The binder covered a surface of the ribosome maturation factor RimM, from a candidate division Zixibacteria bacterium, made of several loops and their neighbouring strands. The 65-residue minibinder laid a long N-terminal loop across this surface and rested two helices alongside it. All structures and changes in binding were computed, and none was checked by experiment.

Target sequence: MPDSELVIVGQVGRPRGVNGEIFITPDTDFPDRFIDLEEILVSIRGNWEKLVIESARLVSGRPVLLFEGMRTPEDVARLTNCDLAVPKKELVELPLGSHYIFDLIGCEVVEKNTGQLLGVVVDVEQYPANDTYIIDTVDGNRILFPAVRQFVSKIDIEAKQITIDPSGIVENENS

Starting binder: RPRLGRRRSGGNYPTMEAIMDLTPEDYLIQVNYFKEEVREATSPKDRRKFELLLAFYQRLYKEAQ

This is the structural model for those sequences.
């Protein structure tokens, strides 16, 4: 499976106990998603290998997995620090009006009244009550756009396009 | 759910963003956050960014009164 169709959701941590359990360091807003998984991809020496999950539980809010066929700390030690991934199609379904940041990055930004291409989202900075899109403009500059609903007319992930009201642009820095 | 700071993941991690109808209380949360970021900024570039974001949310807060 191409790396572009996978999403990293965490890393394998250290062994726990003596029976082959291992901690997971989640890299997701949904760390308990690991409890319902039956299999996961692990990056071993640059190759994604599928491992079957025999059991999963939370220990003080941290995911702990037991992989099929792995019963000792020695069995799992080689997995420590390996990336964990799932196919994009297996990600947690989001509520309406929510989007994964990786789906927003790369979207073209157009102005709602003219349809003019303004730029491309290159990052999303998360702040306590609202996030800010970082947009590289077509003329090589950078603008900040707080993602407040009144200034966002449309987000179309399928078309990779975000339509905005330019009155919500905070700054267009030419220097 | 309060966020403790900003994080950029490079786009390969399943963090989420919601487009929100913000309340006056939400605007005030942002105002207070960016006031502190301006005070603590260590580079002129970061300070300027936070000043612009602060002014944006101060305007929205005043308009929501």
């Amino acid at each position: 499976m191409p790396d572009s169709e996978l999403v990293i959701v965490g890393q394998v941590g250290r062994p726990r106990g003596v029976n082959g359990e291992i901690f997971i360091t989640p890299d997701t807003d949904f760390p308990d998603r690991f409890i319902d998984l039956e299999e996961i991809l692990v990056s071993i020496r640059g190759n994604w290998e599928k491992l079957v999950i025999e059991s999963a539980r939370l220990v003080s809010g941290r995911p702990v997995l037991l992989f099929e066929g792995m019963r000792t700390p020695e069995d799992v030690a080689r997995l420590t620090n390996c990336d964990l991934a799932v196919p994009k199609k297996e990600l947690v379904e989001l509520p309406l009006g929510s989007h994964y940041i990786f789906d927003l990055i790369g979207c073209e930004v157009v102005e709602k009244n003219t349809g003019q291409l303004l730029g491309v989202v290159v990052d999303v900075e998360q702040y306590p009550a609202n996030d800010t899109y970082i947009i590289d403009t077509v003329d090589g500059n950078r603008i900040l756009f707080p993602a407040v609903r009144q200034f966002v007319s449309k987000i179309d992930i399928e078309a990779k396009q975000i339509t905005i009201d330019p009155s919500g642009i905070v700054e267009n820095e030419n220097s | 759910r309060p966020r403790l700071g900003r994080r950029r993941s490079g786009g390969n991690y399943p963090t989420m963003e919601a487009i929100m109808d913000l309340t006056p209380e939400d605007y005030l949360i942002q105002v207070n956050y960016f006031k502190e970021e301006v005070r603590e900024a260590t580079s002129p570039k970061d300070r300027r960014k936070f000043e612009l974001l602060l002014a944006f949310y101060q305007r929205l807060y005043k308009e929501a009164q």

Each step introduced several mutations into the template, the best design up to that point. Mutated residues belong to the binder, and their contact partners to the target.

## Step 1

Arg3→Glu + Met20→Gln + Tyr33→Arg altered a salt bridge to target Asp131, a residue backbone-bonded to Arg149, and a ring lying against Tyr127 and Pro128. With these mutations, the binder was expected to bind less tightly, and the template was kept. Gln20 and Arg33 preserved their predecessors' contacts, but Glu3 had no stable partner. The lost charge pair may have contributed.

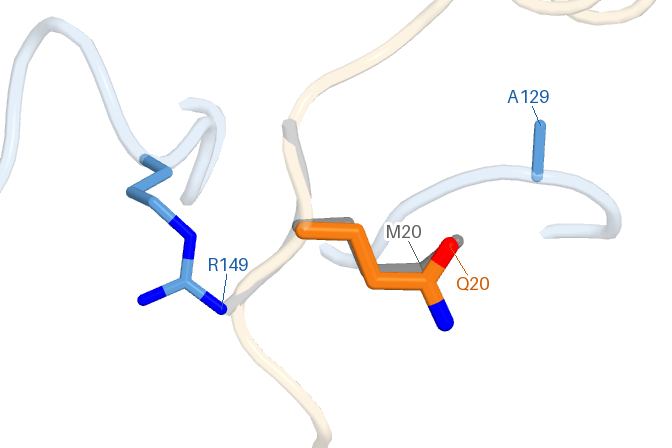
Met20→Gln with target Ala129 and Arg149; in close-ups, old side chains are gray, new ones orange and target residues blue. Only one of the repeated predictions is pictured each time, with dashes for its possible hydrogen bonds; only those that persist from model to model count as bonds in the text.

## Step 2

Pro14→Glu + Thr15→Phe + Met16→Gly rewrote the middle of the loop. Pro14 had touched target Val7, Val9, Thr28 and Tyr100; Thr15, Asp29 and Ile101; and Met16, Asp29, Phe30, Leu94 and Gln126. Predicted affinity rose, and the variant became the template.

Glu14 formed a salt bridge with target Arg33, hydrogen bonds to Thr28 and the Val92 backbone, and backbone bonds to Ile8 and Asp29. Phe15 spread over Asp27 to Asp29, while Gly16 retained only a backbone bond to Asp29. Unlike proline, glutamate offers a backbone NH and a charge, which plausibly anchored the loop, although its effect was not isolated.

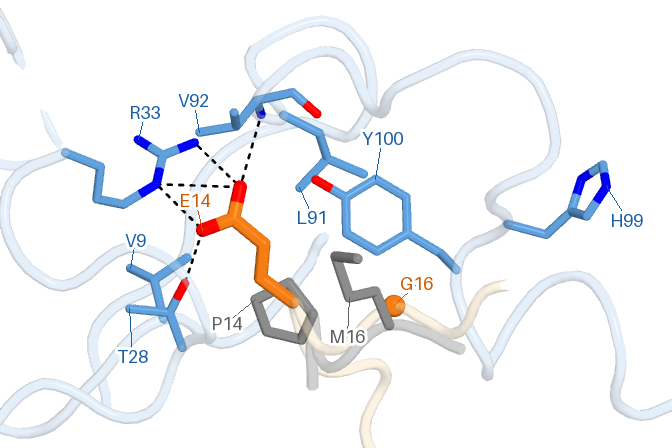
Pro14→Glu and Met16→Gly with target Val9, Thr28, Arg33, Val92 and Tyr100.

## Step 3

In Gly11→Trp + Glu14→Met + Ile19→Phe, the glycine had grazed target Ile8, the glutamate had paired with Arg33, and the isoleucine had met Ala147, Arg149, Val152 and Ile155. Predicted recognition of the target was poorer, so the template stood. The pose shifted: Trp11 occupied much of Glu14's former site, Met14 moved to Leu104, Asp131 and Tyr133, and Phe19 to Leu96. Hydrophobic bulk apparently did not replace the polar anchor.

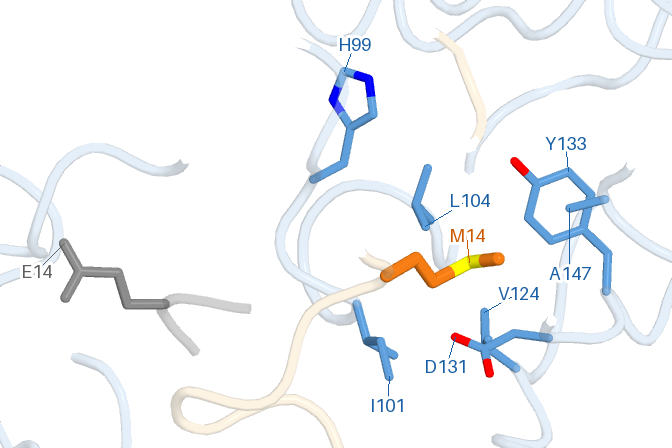
Glu14→Met with target His99, Leu104, Asp131 and Tyr133, the old binder overlaid on the new pose.

## Step 4

Leu4→Val + Phe15→Arg + Ile19→Leu changed a residue without a stable partner, the ring over target Asp27 to Asp29, and the side chain beside Val152 and Ile155. The variant was predicted to bind about as strongly as the template, which was retained. Val4 stayed unengaged, Arg15 paired with Asp27 while keeping the backbone bond to Ile101, and Leu19 filled the same site. These exchanges seemed broadly equivalent.

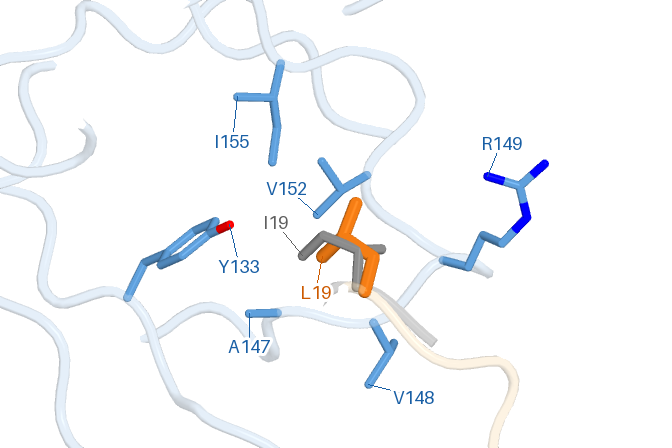
Ile19→Leu with target Ala147, Val148, Arg149, Val152 and Ile155.

## Step 5

Asn12→Glu + Glu14→Leu + Phe34→Pro + Phe56→Val touched the loop and both helices. Asn12 had bonded to the target backbone at Ser4, Leu6 and Ile8, and Glu14 to Thr28 and Arg33. Phe34 had rested on Tyr127, and Phe56 on Pro146, Phe151, Gly168 and Val170.

The binder was expected to bind far less tightly and was discarded. No reliable pose emerged, so the cause could not be located. Lost hydrogen bonds, a proline within helix 1 and a smaller hydrophobic side chain were all candidates.

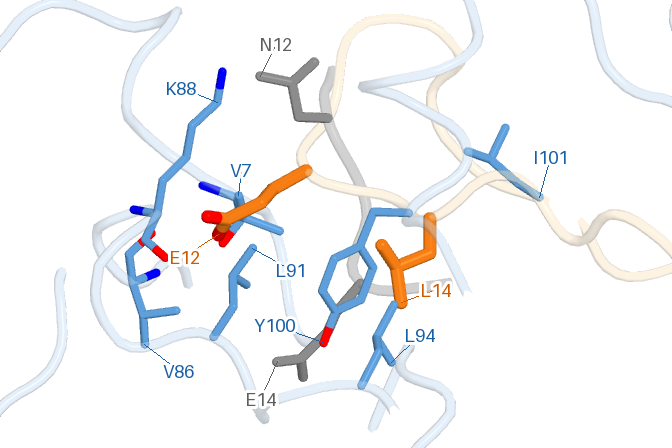
Asn12→Glu and Glu14→Leu with target Val7, Lys88, Leu91 and Tyr100, the variant overlaid on the earlier pose.

## Step 6

Tyr13→Met + Lys49→His + Leu53→Trp + Tyr57→Phe followed. Tyr13 had contacted target Ile8 and Asp27; Lys49, Glu125 and Leu144; Leu53, Tyr127 and Leu144; and Tyr57 had hydrogen-bonded to Asn130. Predicted affinity fell sharply, leaving the template unchanged.

Met13 made only marginal contact, His49 traded the Glu125 salt bridge for a bond to Tyr127, and Trp53 reached Thr132, Pro146 and Val170. Phe57, lacking a hydroxyl, still touched Asn130 but could not bond to it. Lost polar contacts probably outweighed the added packing.

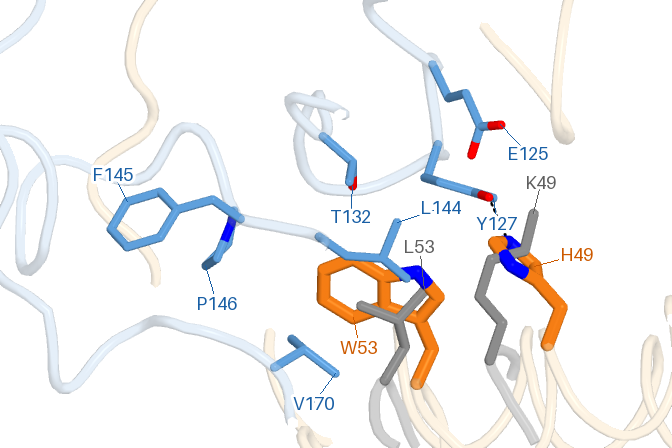
Leu53→Trp and Lys49→His with target Glu125, Tyr127, Thr132, Leu144 and Pro146.

## Step 7

Leu4→Tyr + Glu17→Ser + Ile19→Val + Met20→Leu was confined to the loop. Leu4 had been unengaged, Glu17 had lain near the like-charged target Asp131, Ile19 had sat beside Val152, and Met20 had backbone-bonded to Arg149. Predicted recognition was better, and this variant became the template.

Tyr4 settled against target Tyr127 and Pro128, Ser17 hydrogen-bonded to Asp131, Val19 stayed in its site, and Leu20 added a backbone bond to Ala147. Relief of charge repulsion and the new ring contact were plausible contributors.

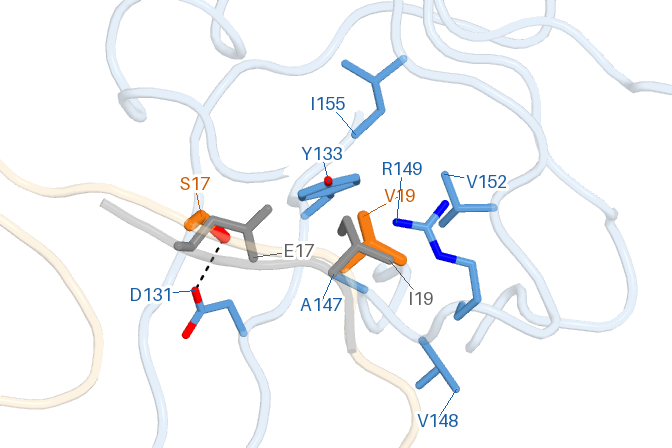
Glu17→Ser and Ile19→Val with target Asp131, Tyr133, Ala147 and Val152.

## Step 8

Arg7→Lys + Glu14→Arg + Leu20→Thr + Gln30→Lys involved residues bonded, respectively, to target Gln126, Arg33, Ala147 and Arg149, and the Ala129 and Asn130 backbone. The variant was predicted to bind far less strongly than the template and was dropped. In the shifted pose, Lys7 disengaged, Arg14 only brushed Asp29, and Lys30 lost Asn130, though Thr20 bonded to it. Placing a positive charge in a site bordered by target Arg33 was a likely liability.

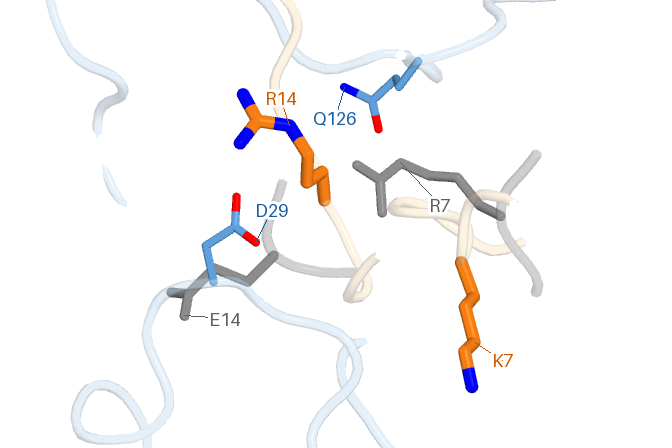
Glu14→Arg and Arg7→Lys with target Asp29 and Gln126, the old binder overlaid on the new pose.

## Step 9

Leu22→Trp + Tyr33→Met + Tyr57→Lys replaced side chains resting on target Asn130 and Val148, Tyr127 and Pro128, and Asn130 and Pro146, respectively. Much weaker binding was expected, and the template remained. Trp22 kept only Val148, Met33 left Tyr127 for Pro128 and Ala129, and Lys57 bonded to Asn130 without packing against it. Together with step 6, this suggested that Tyr57 might need both its ring and its hydroxyl.

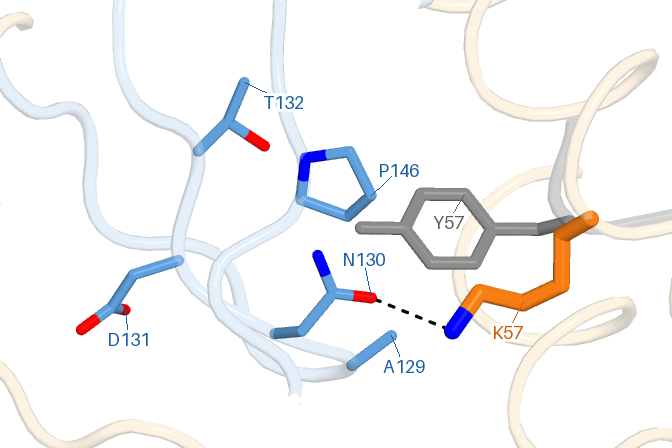
Tyr57→Lys with target Ala129, Asn130 and Pro146.

## Step 10

In Arg8→Tyr + Tyr13→Trp + Val19→Tyr + Lys49→His, Arg8 had paired with target Asp27 and Asp83, Tyr13 had touched Ile8, Val19 had met Ala147 to Arg149 and Val152, and Lys49 had paired with Glu125. Predicted affinity was essentially flat, and the template was kept.

Tyr8 moved to target Ile101 and Gln126, Trp13 stayed on Ile8, Tyr19 reached Gly97 and Ile155, and His49 bonded to Glu125 and Tyr127. New contacts seemed to offset the lost salt bridges, making His49 an unlikely sole cause in step 6.

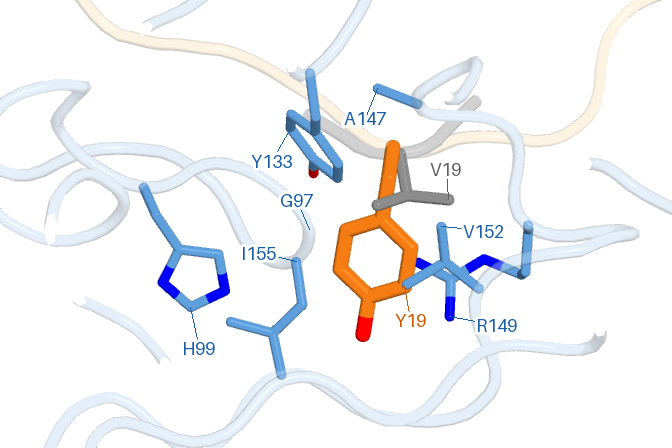
Val19→Tyr with target Gly97, Ala147, Arg149, Val152 and Ile155.

## Step 11

Tyr4→Val + Leu20→Asp + Phe34→Met + Leu52→Asp changed residues touching target Tyr127 and Pro128, Ala147 and Arg149, Tyr127, and Asn172, respectively. Predicted recognition was about intact, and the template stayed. Val4 and Met34 still reached Tyr127, while Asp52 skimmed Val170. Asp20 retained its backbone bonds and added a bond to Asn130, suggesting that position 20 worked mainly through its backbone.

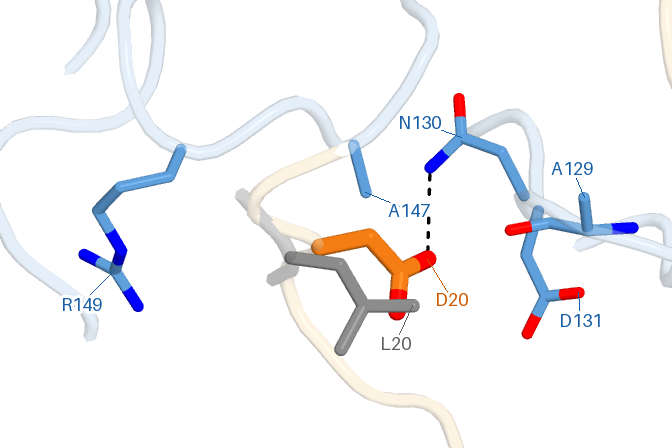
Leu20→Asp with target Asn130, Ala147 and Arg149.

## Step 12

Arg8→Asp + Asn12→Tyr + Gln30→Tyr + Tyr33→Phe affected salt bridges to target Asp27 and Asp83, bonds to the Ser4 and Leu6 backbone, bonds to the Ala129 and Asn130 backbone, and packing on Tyr127 and Pro128. The variant was predicted to bind less strongly than the template and was set aside.

Asp8 found no partner, Tyr12 and Tyr30 lost their bonds to target Ser4 and Asn130, respectively, and Phe33 packed as before. The rings probably substituted poorly for amides, and Asp8 was ill suited to acidic neighbours.

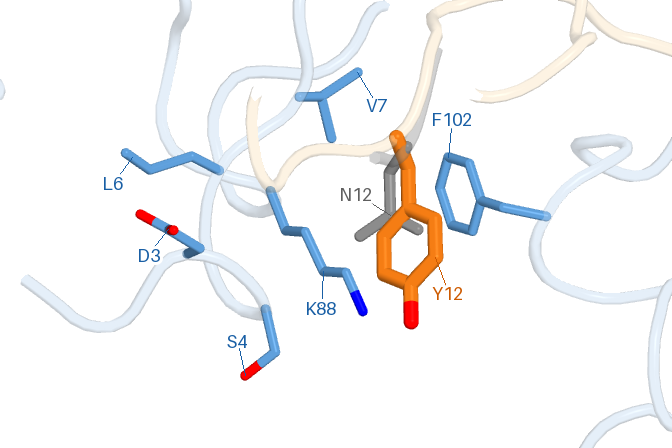
Asn12→Tyr with target Ser4, Leu6, Lys88 and Phe102.

## Step 13

In Arg3→Phe + Asn12→Val + Leu53→Asp, Arg3 had grazed target Asp27, Asn12 had bonded to Ser4, Leu6 and Ile8, and Leu53 had rested on Leu144. The binder was expected to bind less tightly, so the template held. Phe3 was unengaged, Val12 kept its packing but bonded only to Ile8, and Asp53 scarcely reached Leu144. Both the missing amide and a charge facing hydrophobic surface may have mattered.

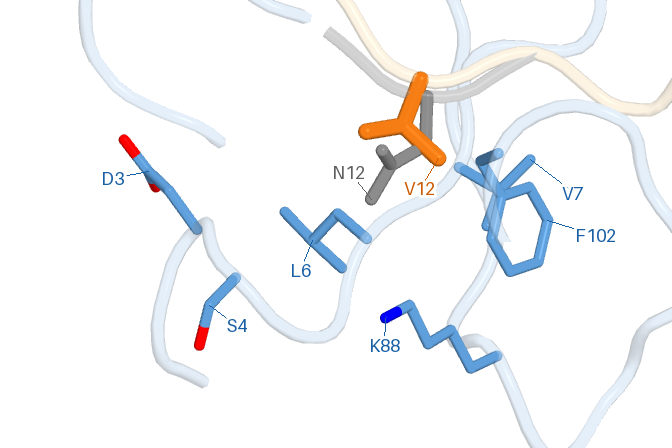
Asn12→Val with target Ser4, Leu6, Val7 and Phe102.

## Step 14

Arg7→Tyr + Lys49→Leu + Leu52→Thr replaced residues contacting target Ile101 and Gln126, Glu125 and Leu144, and Asn172, respectively. Predicted affinity declined, and the template was retained. Tyr7 moved to Ile105 and Asp123, Leu49 kept only Leu144, and Thr52 brushed Val170. Unlike histidine, leucine could offer Glu125 no polar partner, a possible reason for the decline.

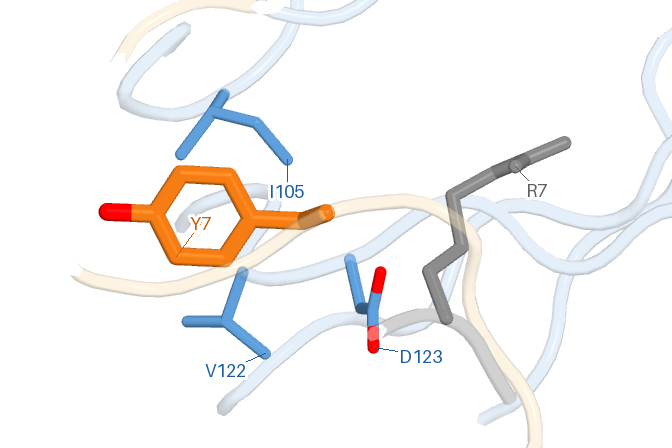
Arg7→Tyr with target Ile105, Val122 and Asp123, the old binder overlaid on the new pose.

## Step 15

Tyr4→Leu + Gly5→Lys + Ser17→Tyr + Phe56→Met altered packing on target Tyr127 and Pro128, a backbone bond to Gln126, a bond to Asp131, and the ring against Pro146 and Phe151. Predicted recognition was poorer, and the variant was dropped. Leu4 moved to Pro26, Lys5 stayed at Gln126, Tyr17 touched Asp131 without bonding, and Met56 lost Pro146. Several small losses may have accumulated.

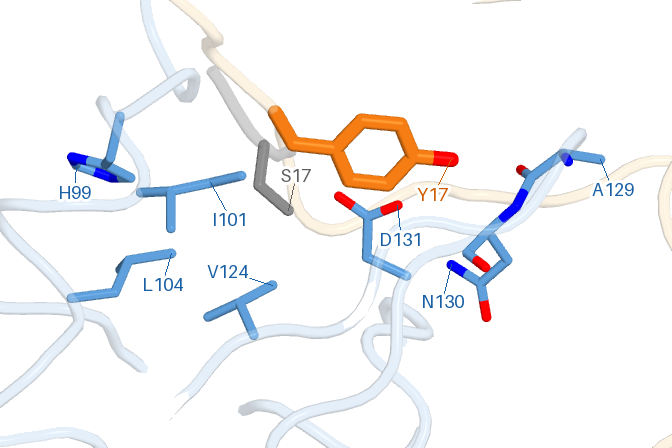
Ser17→Tyr with target His99, Leu104 and Asp131.

## Step 16

Asn12→Ser + Glu14→Pro + Ser17→Glu + Val19→Arg changed loop residues engaged with target Ser4 and Leu6, Thr28 and Arg33, His99 and Asp131, and Val148 and Val152, respectively. The variant was predicted to bind less strongly than the template, which stood.

The pose shifted, leaving Ser12 and Arg19 with glancing contacts, Pro14 on target Phe102, and Glu17 near the like-charged Asp29. Removing several anchors together probably let the loop slip.

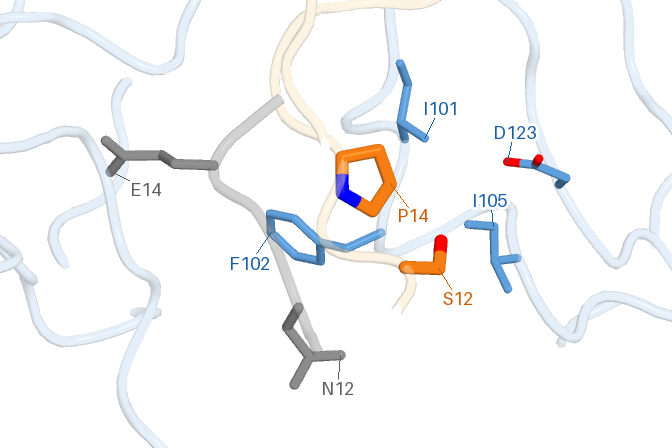
Glu14→Pro and Asn12→Ser with target Phe102 and Asp123, the old binder overlaid on the new pose.

## Step 17

Tyr4→Phe + Arg7→Thr + Ser17→His + Asp21→Glu involved residues contacting target Tyr127 and Pro128, Ile101 and Gln126, His99 and Asp131, and Arg149, respectively. The binder was expected to bind about as tightly, and the template was kept. Phe4 and Glu21 preserved their packing, Thr7 moved to Asp123, and His17 bonded to Asp131 and Tyr133. Keeping a ring at position 4 and a bond to Asp131 may explain the tolerance.

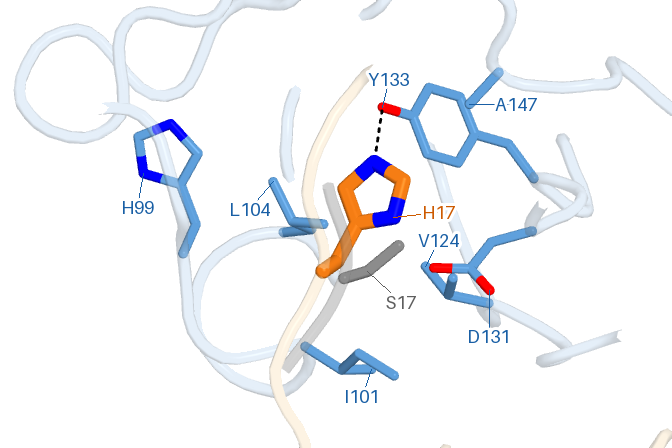
Ser17→His with target His99, Leu104, Asp131 and Tyr133.

## The final design and the target's preferences

The best design was the step 7 variant, carrying Leu4→Tyr + Pro14→Glu + Thr15→Phe + Met16→Gly + Glu17→Ser + Ile19→Val + Met20→Leu. It was predicted to bind far better than the starting binder, with a confidently modelled interface.

Final sequence: RPRYGRRRSGGNYEFGSAVLDLTPEDYLIQVNYFKEEVREATSPKDRRKFELLLAFYQRLYKEAQ

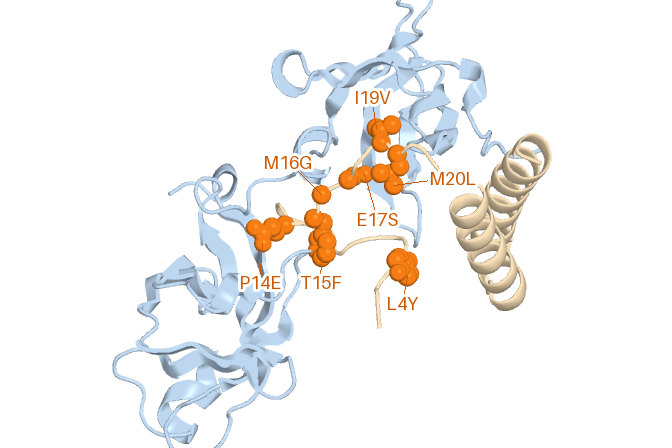
The final complex, with the target pale blue, the binder pale orange and side chains differing from the start as orange spheres.

No mutation was tested alone, so individual preferences remained inferences. In the binder's loop, the predictions favored Glu14 facing target Thr28 and Arg33, Asn12 bonding to the Ser4 and Leu6 backbone, and serine or histidine at position 17 bonding to Asp131. Every variant that replaced Glu14 or Asn12 had weaker predicted binding. Binder positions 4, 15, 19 and 20 were more permissive.

On the helices, the predictions favored Gln30 and Tyr57 around target Asn130, Tyr33 against Tyr127 and Pro128, lysine or histidine at position 49 near Glu125, Leu53 on Leu144, and Phe56 against Pro146 and Phe151. They disfavored a positive charge facing target Arg33, acidic side chains at binder positions 8, 17 and 53, and trading the polar anchors for hydrophobic bulk.